# Antibody Fv variants against a bacterial thioredoxin family protein

Target, a bacterial thioredoxin family protein: MLKIQVVGSGCPSCQKLEAVCREIVSENQMEAEIEKITDFHQFADLGILLTPGLLINGKVASMGKIPVKATIKSWLDAANQ

Starting Fv, numbered sequentially along each chain: VH: QVQLVQSGAEVKKPGASVKVSCKASGYTFTDHDINWMRQAPGQGLEWMGWIIVEESKPTYADKFQGRVTFTLDTSISTAYMELSRLRSDDTAVYYCARTGGGDEYFGAFDIWGQGTLVTVSS VL: DVVMTQSPLSLPVTLGQPASISCRSSQSGPPLIWRQFLHWYLQKPGQSPQLLIYEASKRASGVPDRFSGSGSGTDFTLKISRVEAEDVGVYYCMQTVQSPVTFGQGTKLEIK

Structure prediction before any mutation:
Amino acid sequence: MLKIQVVGSGCPSCQKLEAVCREIVSENQMEAEIEKITDFHQFADLGILLTPGLLINGKVASMGKIPVKATIKSWLDAANQ
Amino acid sequence: QVQLVQSGAEVKKPGASVKVSCKASGYTFTDHDINWMRQAPGQGLEWMGWIIVEESKPTYADKFQGRVTFTLDTSISTAYMELSRLRSDDTAVYYCARTGGGDEYFGAFDIWGQGTLVTVSS
Amino acid sequence: DVVMTQSPLSLPVTLGQPASISCRSSQSGPPLIWRQFLHWYLQKPGQSPQLLIYEASKRASGVPDRFSGSGSGTDFTLKISRVEAEDVGVYYCMQTVQSPVTFGQGTKLEIK
């Protein structure tokens, strides 16, 4: 099961990243858990200095941007083995 | 050229609804999301919410939840805002604006429509 | 909701003189995140708003270098080094750190 963490303070960009992740998971019938992390005290420990942040299986995939959907799908496919 | 062109001014009675259109041109419509703002006469700007265009997924500011609906017609690159149960304090200029794309203007509204005056009077 | 407070609300300026506009948020947070999501707009008379400064300090395309933005913590500043007649209008700061998106009250810049 994929672990997807979307890190952000509740910003519109953070909401968009979450929505894109949920769409990819749904469209590709992936088994995944999507968690929102909004407590900014946790961000540095997760390696996130800019929001929105994206972690896949505990590893930082991106921060400070919303990657294109195809790129996120490629990362999720690789993480799903 | 990149632009957002809104529908013309409207005069409505209290209790009616209004639907404002926002037609995009000069860019790929699904690459940018659409925000809706309003500005009462002589007042500041107020965000009403936004719609993720690629997902057709609206989010409404709490103040407007239950009265506003955002919709799209992607075949004509057009976004719509419908506000129902109008009251006199809904008199304002309504704006659409796109969210900046890519790594530039991230989170900012880089292109705005010309505005649509909606007047609510008895 | 995050309240953005601008000062002053009315700013009469002599042509060629500097102008400075303050924007303060009601909530604090990590300084880099706040700078990332703090933007400035100019609404010229009879026009829709136009993006002036994004990410607190970056000028949008076509914006003259007499405009500059800065800020840290909860306090952000827009400066115009020498005011020109075309700078007349209402200046708004905007935060997108948290939903709902909120604007400052506006600062009306006028030539006196």

All structures and binding effects described here are predictions from evaluating modelled complexes, and none is a measurement.

## Round 1: light Gln36His

Light Gln36His, in CDR-L1, leaves predicted binding about the same. Both side chains can donate and accept hydrogen bonds, but neither design docks reliably enough to show whether they do. The starting design remains the template, the best design so far and the basis for the next replacement.

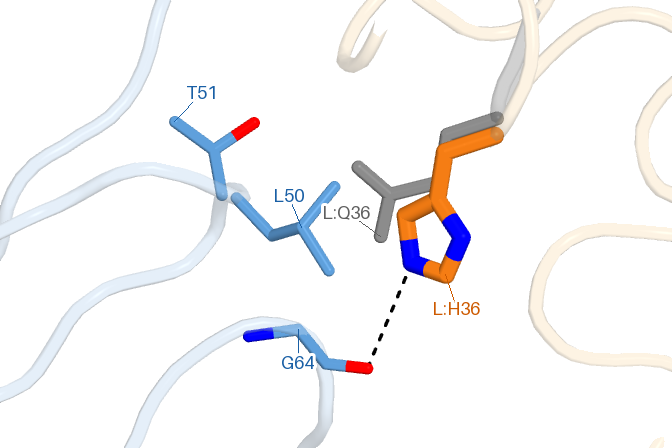
Light Gln36His is shown with the old side chain in gray, the new one in orange and target Leu50, Thr51 and Gly64 in blue. Each close-up shows one of several predicted models, with close polar atoms joined by dashes; the description keeps to bonds found in a majority of the models.

## Round 2: heavy Glu55Asn/light Gln36Thr

Heavy Glu55Asn/light Gln36Thr is computed to be unfavorable. The pair removes a negative charge from CDR-H2 and puts a shorter, branched side chain in CDR-L1. The binding geometry stays uncertain, and the loss cannot be assigned to either replacement.

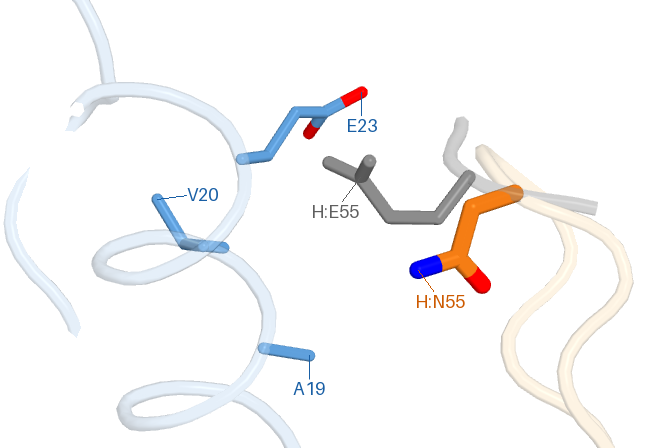
Heavy Glu55Asn is shown with target Ala19, Val20 and Glu23.

## Round 3: heavy Trp50Leu

Heavy Trp50Leu is predicted to destabilize the complex. Leucine keeps this CDR-H2 position hydrophobic but gives up a broad aromatic face. The ring may matter, although there is no dependable pose to confirm it.

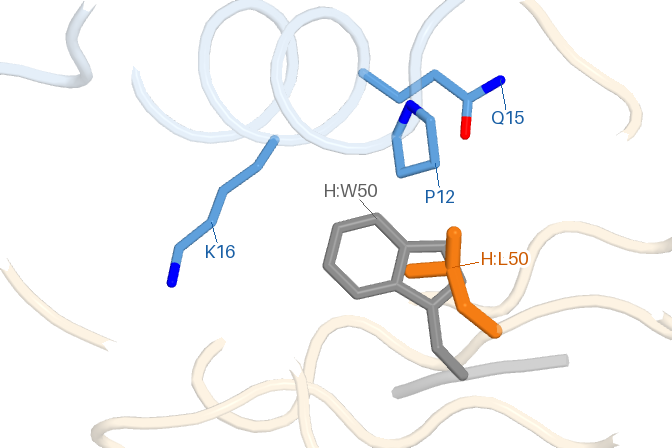
Heavy Trp50Leu appears alongside target Pro12, Gln15 and Lys16.

## Round 4: heavy Glu55Arg

The heavy Glu55Arg variant is a poorer predicted binder than the template. Arginine reverses the charge and lengthens the side chain, but the Fv's placement remains unresolved, so no contact explains the result.

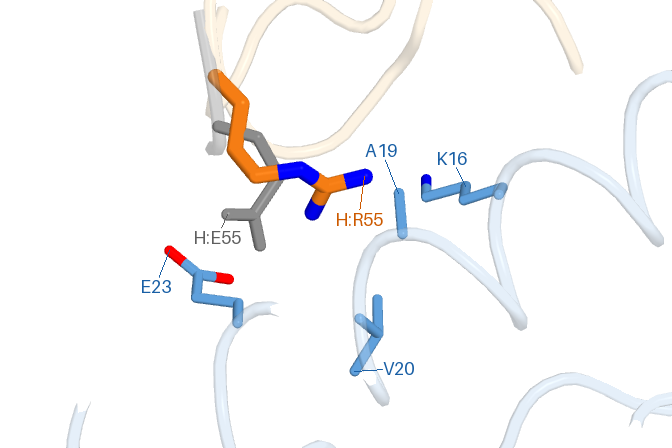
Heavy Glu55Arg is drawn with target Lys16, Ala19, Val20 and Glu23.

## Round 5: heavy Lys57Leu/light Val97Ile

Together, heavy Lys57Leu/light Val97Ile are computed to be unfavorable. One trades a positive charge in CDR-H2 for a hydrocarbon, and the other adds a carbon in CDR-L3. This added hydrophobicity brings no settled pose, and the individual effects are unknown.

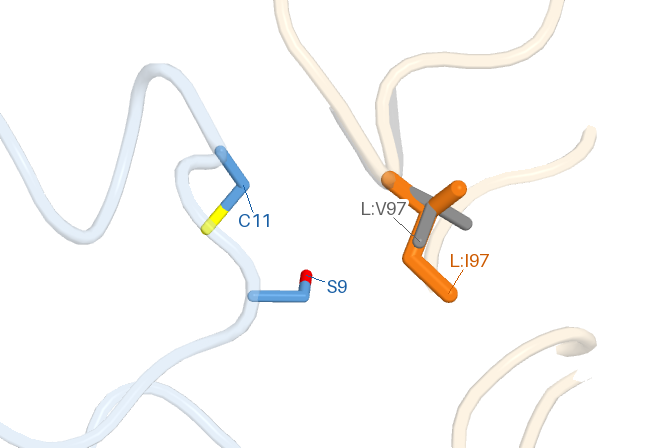
Light Val97Ile is shown with target Ser9 and Cys11.

## Round 6: heavy Asp33Met/light Ile33Leu

Heavy Asp33Met/light Ile33Leu gives a poorer predicted binder. CDR-H1 loses a short acidic side chain, while the CDR-L1 residue keeps its volume and shifts its branch point. Contacts are too uncertain to separate the effect of charge from that of shape.

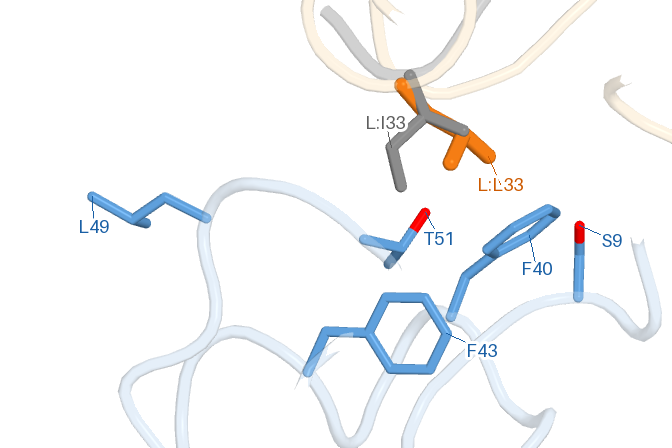
Light Ile33Leu appears with target Ser9, Phe40, Phe43, Leu49 and Thr51.

## Round 7: light Pro30Ser

Light Pro30Ser is predicted to destabilize the complex. Proline restricts the backbone and offers a nonpolar ring, so serine may loosen CDR-L1 or remove useful packing surface. Without a trustworthy pose, both explanations rest on general chemistry.

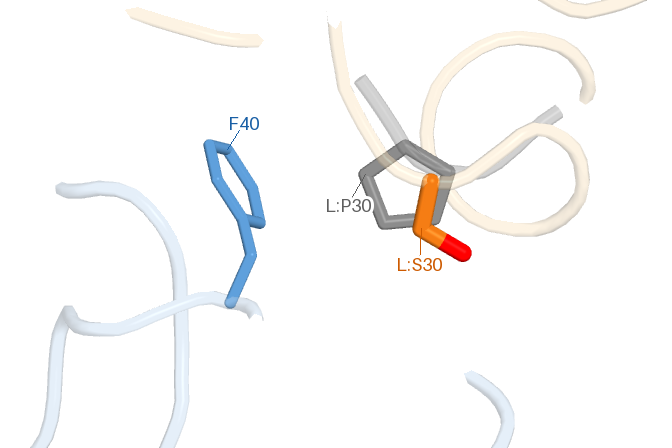
Light Pro30Ser is drawn with target Phe40.

## Round 8: heavy Asp103Glu

Heavy Asp103Glu, in CDR-H3, is computed to be roughly neutral. It keeps the negative charge and extends its reach by one methylene group. The extra length seems tolerated, but docking is still ambiguous and the template keeps aspartate.

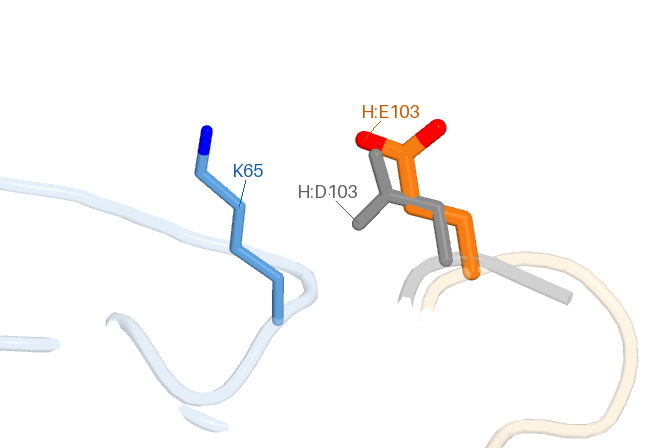
Heavy Asp103Glu is shown with target Lys65.

## Round 9: heavy Glu55Lys

With heavy Glu55Lys, the Fv is a poorer predicted binder, again without a defined interface. Lysine, arginine and the paired asparagine variant all fall below glutamate, which suggests that simply reversing or removing this charge is not enough.

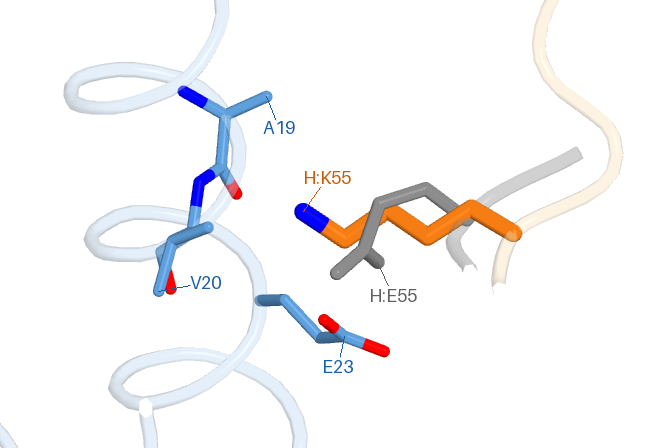
Heavy Glu55Lys appears alongside target Ala19, Val20 and Glu23.

## Round 10: light Val97Met

Light Val97Met makes little difference to predicted binding. Unlike the template, this variant has an interpretable pose, in which the methionine backbone hydrogen-bonds to target Ser9. A main-chain bond does not in itself call for methionine, and the replacement is not carried forward.

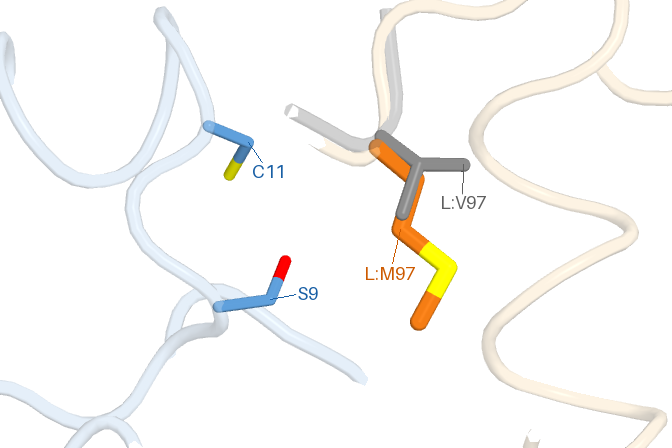
Light Val97Met is drawn with target Ser9 and Cys11.

## Round 11: heavy Asp33Met

On its own, heavy Asp33Met is computed to be unfavorable. It could therefore account for the loss in round 6, although light Ile33Leu remains untested alone. The result suggests a role for the carboxylate, but neither pose is certain enough to identify a partner.

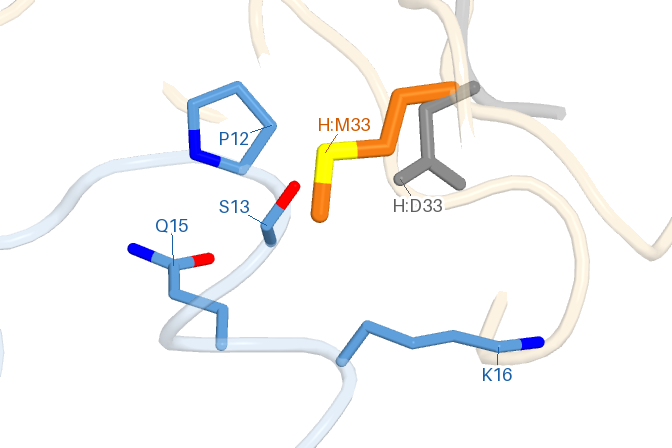
Heavy Asp33Met is shown with target Pro12, Ser13, Gln15 and Lys16, with the old binder laid onto the new pose.

## Round 12: heavy Glu55Leu/light Val97Ile

Heavy Glu55Leu/light Val97Ile is predicted to stabilize the complex, and the variant becomes the template. The previously uncertain interface is now defined. Heavy Leu55 rests against Ala19, Val20 and Glu23 on a target helix, while the backbone of light Ile97 hydrogen-bonds to target Ser9 and to the backbone of target Cys11.

Leucine plausibly suits the nonpolar alanine and valine patch better than glutamate, asparagine, arginine or lysine does. Still, the two replacements arrive together, so neither can take sole credit.

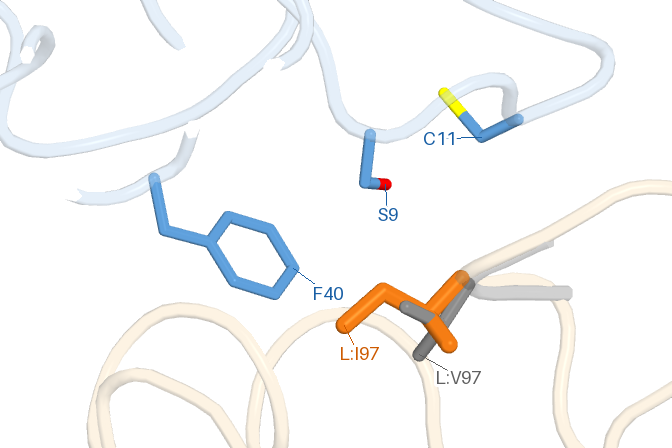
Light Val97Ile appears with target Ser9, Cys11 and Phe40.

## Round 13: light Gly29Tyr

Light Gly29Tyr yields a better predicted binder and joins the template. Glycine at this CDR-L1 position only grazes target Phe40, whereas tyrosine lies against target Ser9. The ring probably fills space beside this target loop that glycine, lacking a side chain, leaves open.

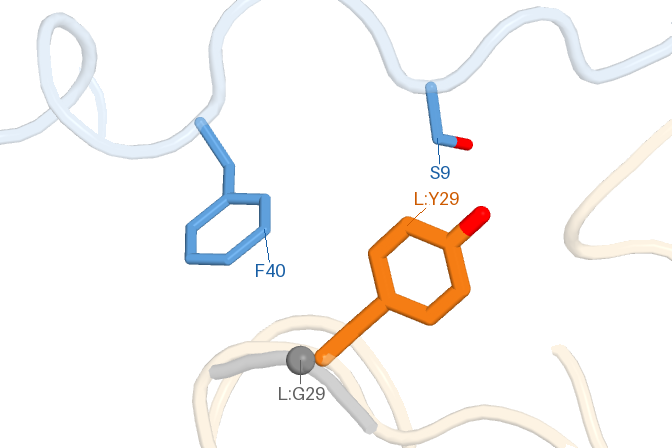
Light Gly29Tyr is shown with target Ser9 and Phe40.

## Round 14: heavy Trp50Phe/light Ile97Val

Heavy Trp50Phe/light Ile97Val is computed to be favorable, and both replacements are carried forward. Heavy Trp50 contacts target Pro12 and Lys16, and the smaller phenylalanine retains Pro12. Light position 97 returns to its starting valine with the same backbone bonds to target Ser9 and Cys11, so those bonds do not require isoleucine. Nearby, light Ser99 gains a hydrogen bond to target Gln15.

The smaller side chains may let CDR-L3 settle more comfortably, though their contributions cannot be separated. Phenylalanine also preserves the aromatic face that leucine lacks in round 3.

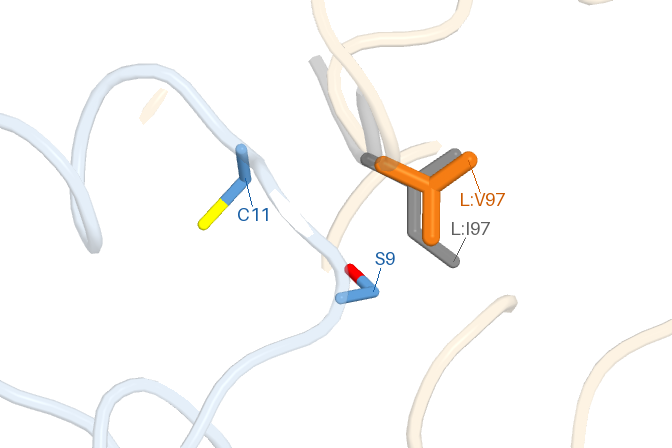
Light Ile97Val is drawn with target Ser9 and Cys11.

## Round 15: heavy Gly107Tyr/light Val97Thr

Heavy Gly107Tyr/light Val97Thr is predicted to destabilize the complex, so the template stands. In CDR-H3, heavy Gly107 has only marginal contact with target Ser13, while tyrosine meets target Pro12, Ser13 and Ile66. Light Thr97 keeps the backbone bonds to target Ser9 and Cys11, and light Gln98 gains contact with that serine.

These added contacts do not explain the loss. The loop may need glycine's flexibility, or threonine's hydroxyl may be poorly accommodated where valine has a methyl group.

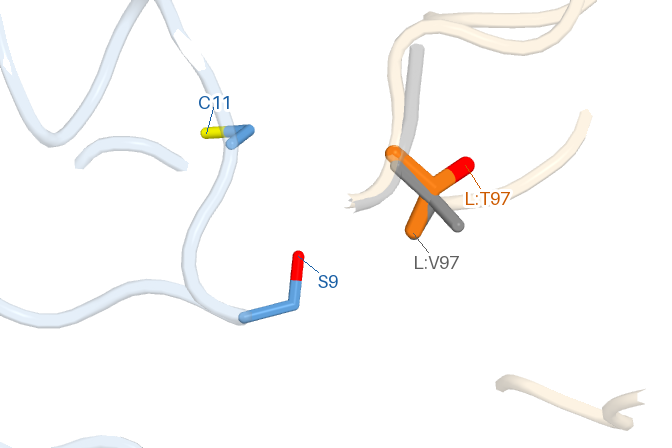
Light Val97Thr appears alongside target Ser9 and Cys11.

## Round 16: light Phe37His

Light Phe37His, in CDR-L1, produces a better predicted binder and is kept. Both rings sit against target Cys11, but histidine also hydrogen-bonds to target Thr51. Light Ser99 gains a hydrogen bond to the backbone of target Gly10 as well. The likely advantage is that imidazole preserves ring packing while satisfying a polar neighbor.

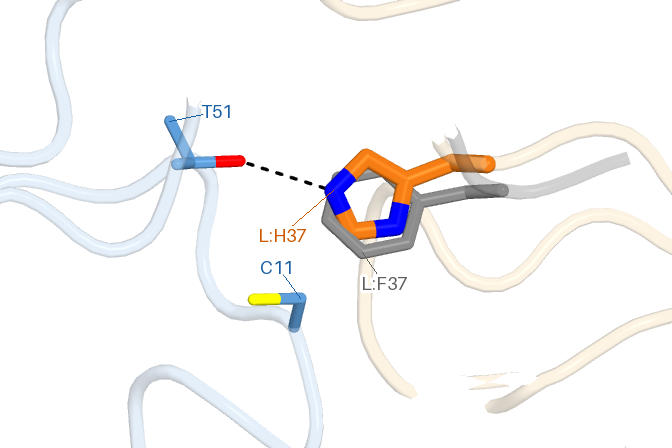
Light Phe37His is shown with target Cys11 and Thr51.

## Heavy Trp50Phe/Glu55Leu with light Gly29Tyr/Phe37His

The round 16 variant is the best overall. It carries heavy Trp50Phe/Glu55Leu and light Gly29Tyr/Phe37His, and it is a far better predicted binder than the start, with a confidently modelled interface.

Final Fv: VH: QVQLVQSGAEVKKPGASVKVSCKASGYTFTDHDINWMRQAPGQGLEWMGFIIVELSKPTYADKFQGRVTFTLDTSISTAYMELSRLRSDDTAVYYCARTGGGDEYFGAFDIWGQGTLVTVSS VL: DVVMTQSPLSLPVTLGQPASISCRSSQSYPPLIWRQHLHWYLQKPGQSPQLLIYEASKRASGVPDRFSGSGSGTDFTLKISRVEAEDVGVYYCMQTVQSPVTFGQGTKLEIK

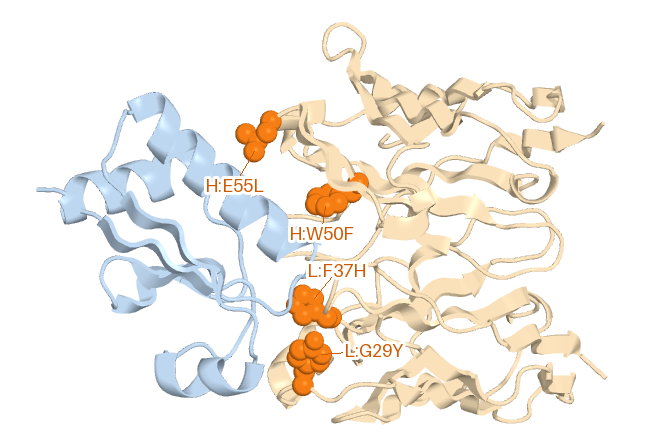
The whole final complex is shown with the target in pale blue, the binder in pale orange and the side chains that differ from the start as orange spheres.

## What the predictions favor

Along the target helix, the predictions favor hydrophobic side chains beside a well-placed acid. Heavy Phe50 covers target Pro12 and Gln15, light Val101 also meets that proline, and heavy Leu55 covers target Ala19 and Val20. Target Lys16 lies against heavy Ile52 and forms a salt bridge with heavy Asp33, which may explain why methionine fares poorly there.

At the target loop from Ser9 to Cys11, they favor hydrogen bonding supported by rings. The light Val97 backbone bonds to target Ser9, and light Ser99 bonds to the target Gly10 backbone and to nearby Gln15. Light Tyr29 spans target Ser9 and Phe40, while light His37 links target Cys11 and Thr51.

The remaining surface takes mostly nonpolar partners. Light Pro30 meets target Phe40, light Ile33 meets target Phe43 and Thr51, and heavy Phe106 lies among target Ser13, Pro52, Gly64, Lys65 and Ile66. Light Gln36 adds a polar anchor, touching target Leu50 and bonding to the target Thr51 backbone.

The predictions argue against a positive charge at heavy 55, leucine at heavy 50, methionine at heavy 33 and serine at light 30, although all were tried on a template with an uncertain pose. They also disfavor heavy Gly107Tyr/light Val97Thr despite its added contacts, so glycine and valine remain the better-supported pair.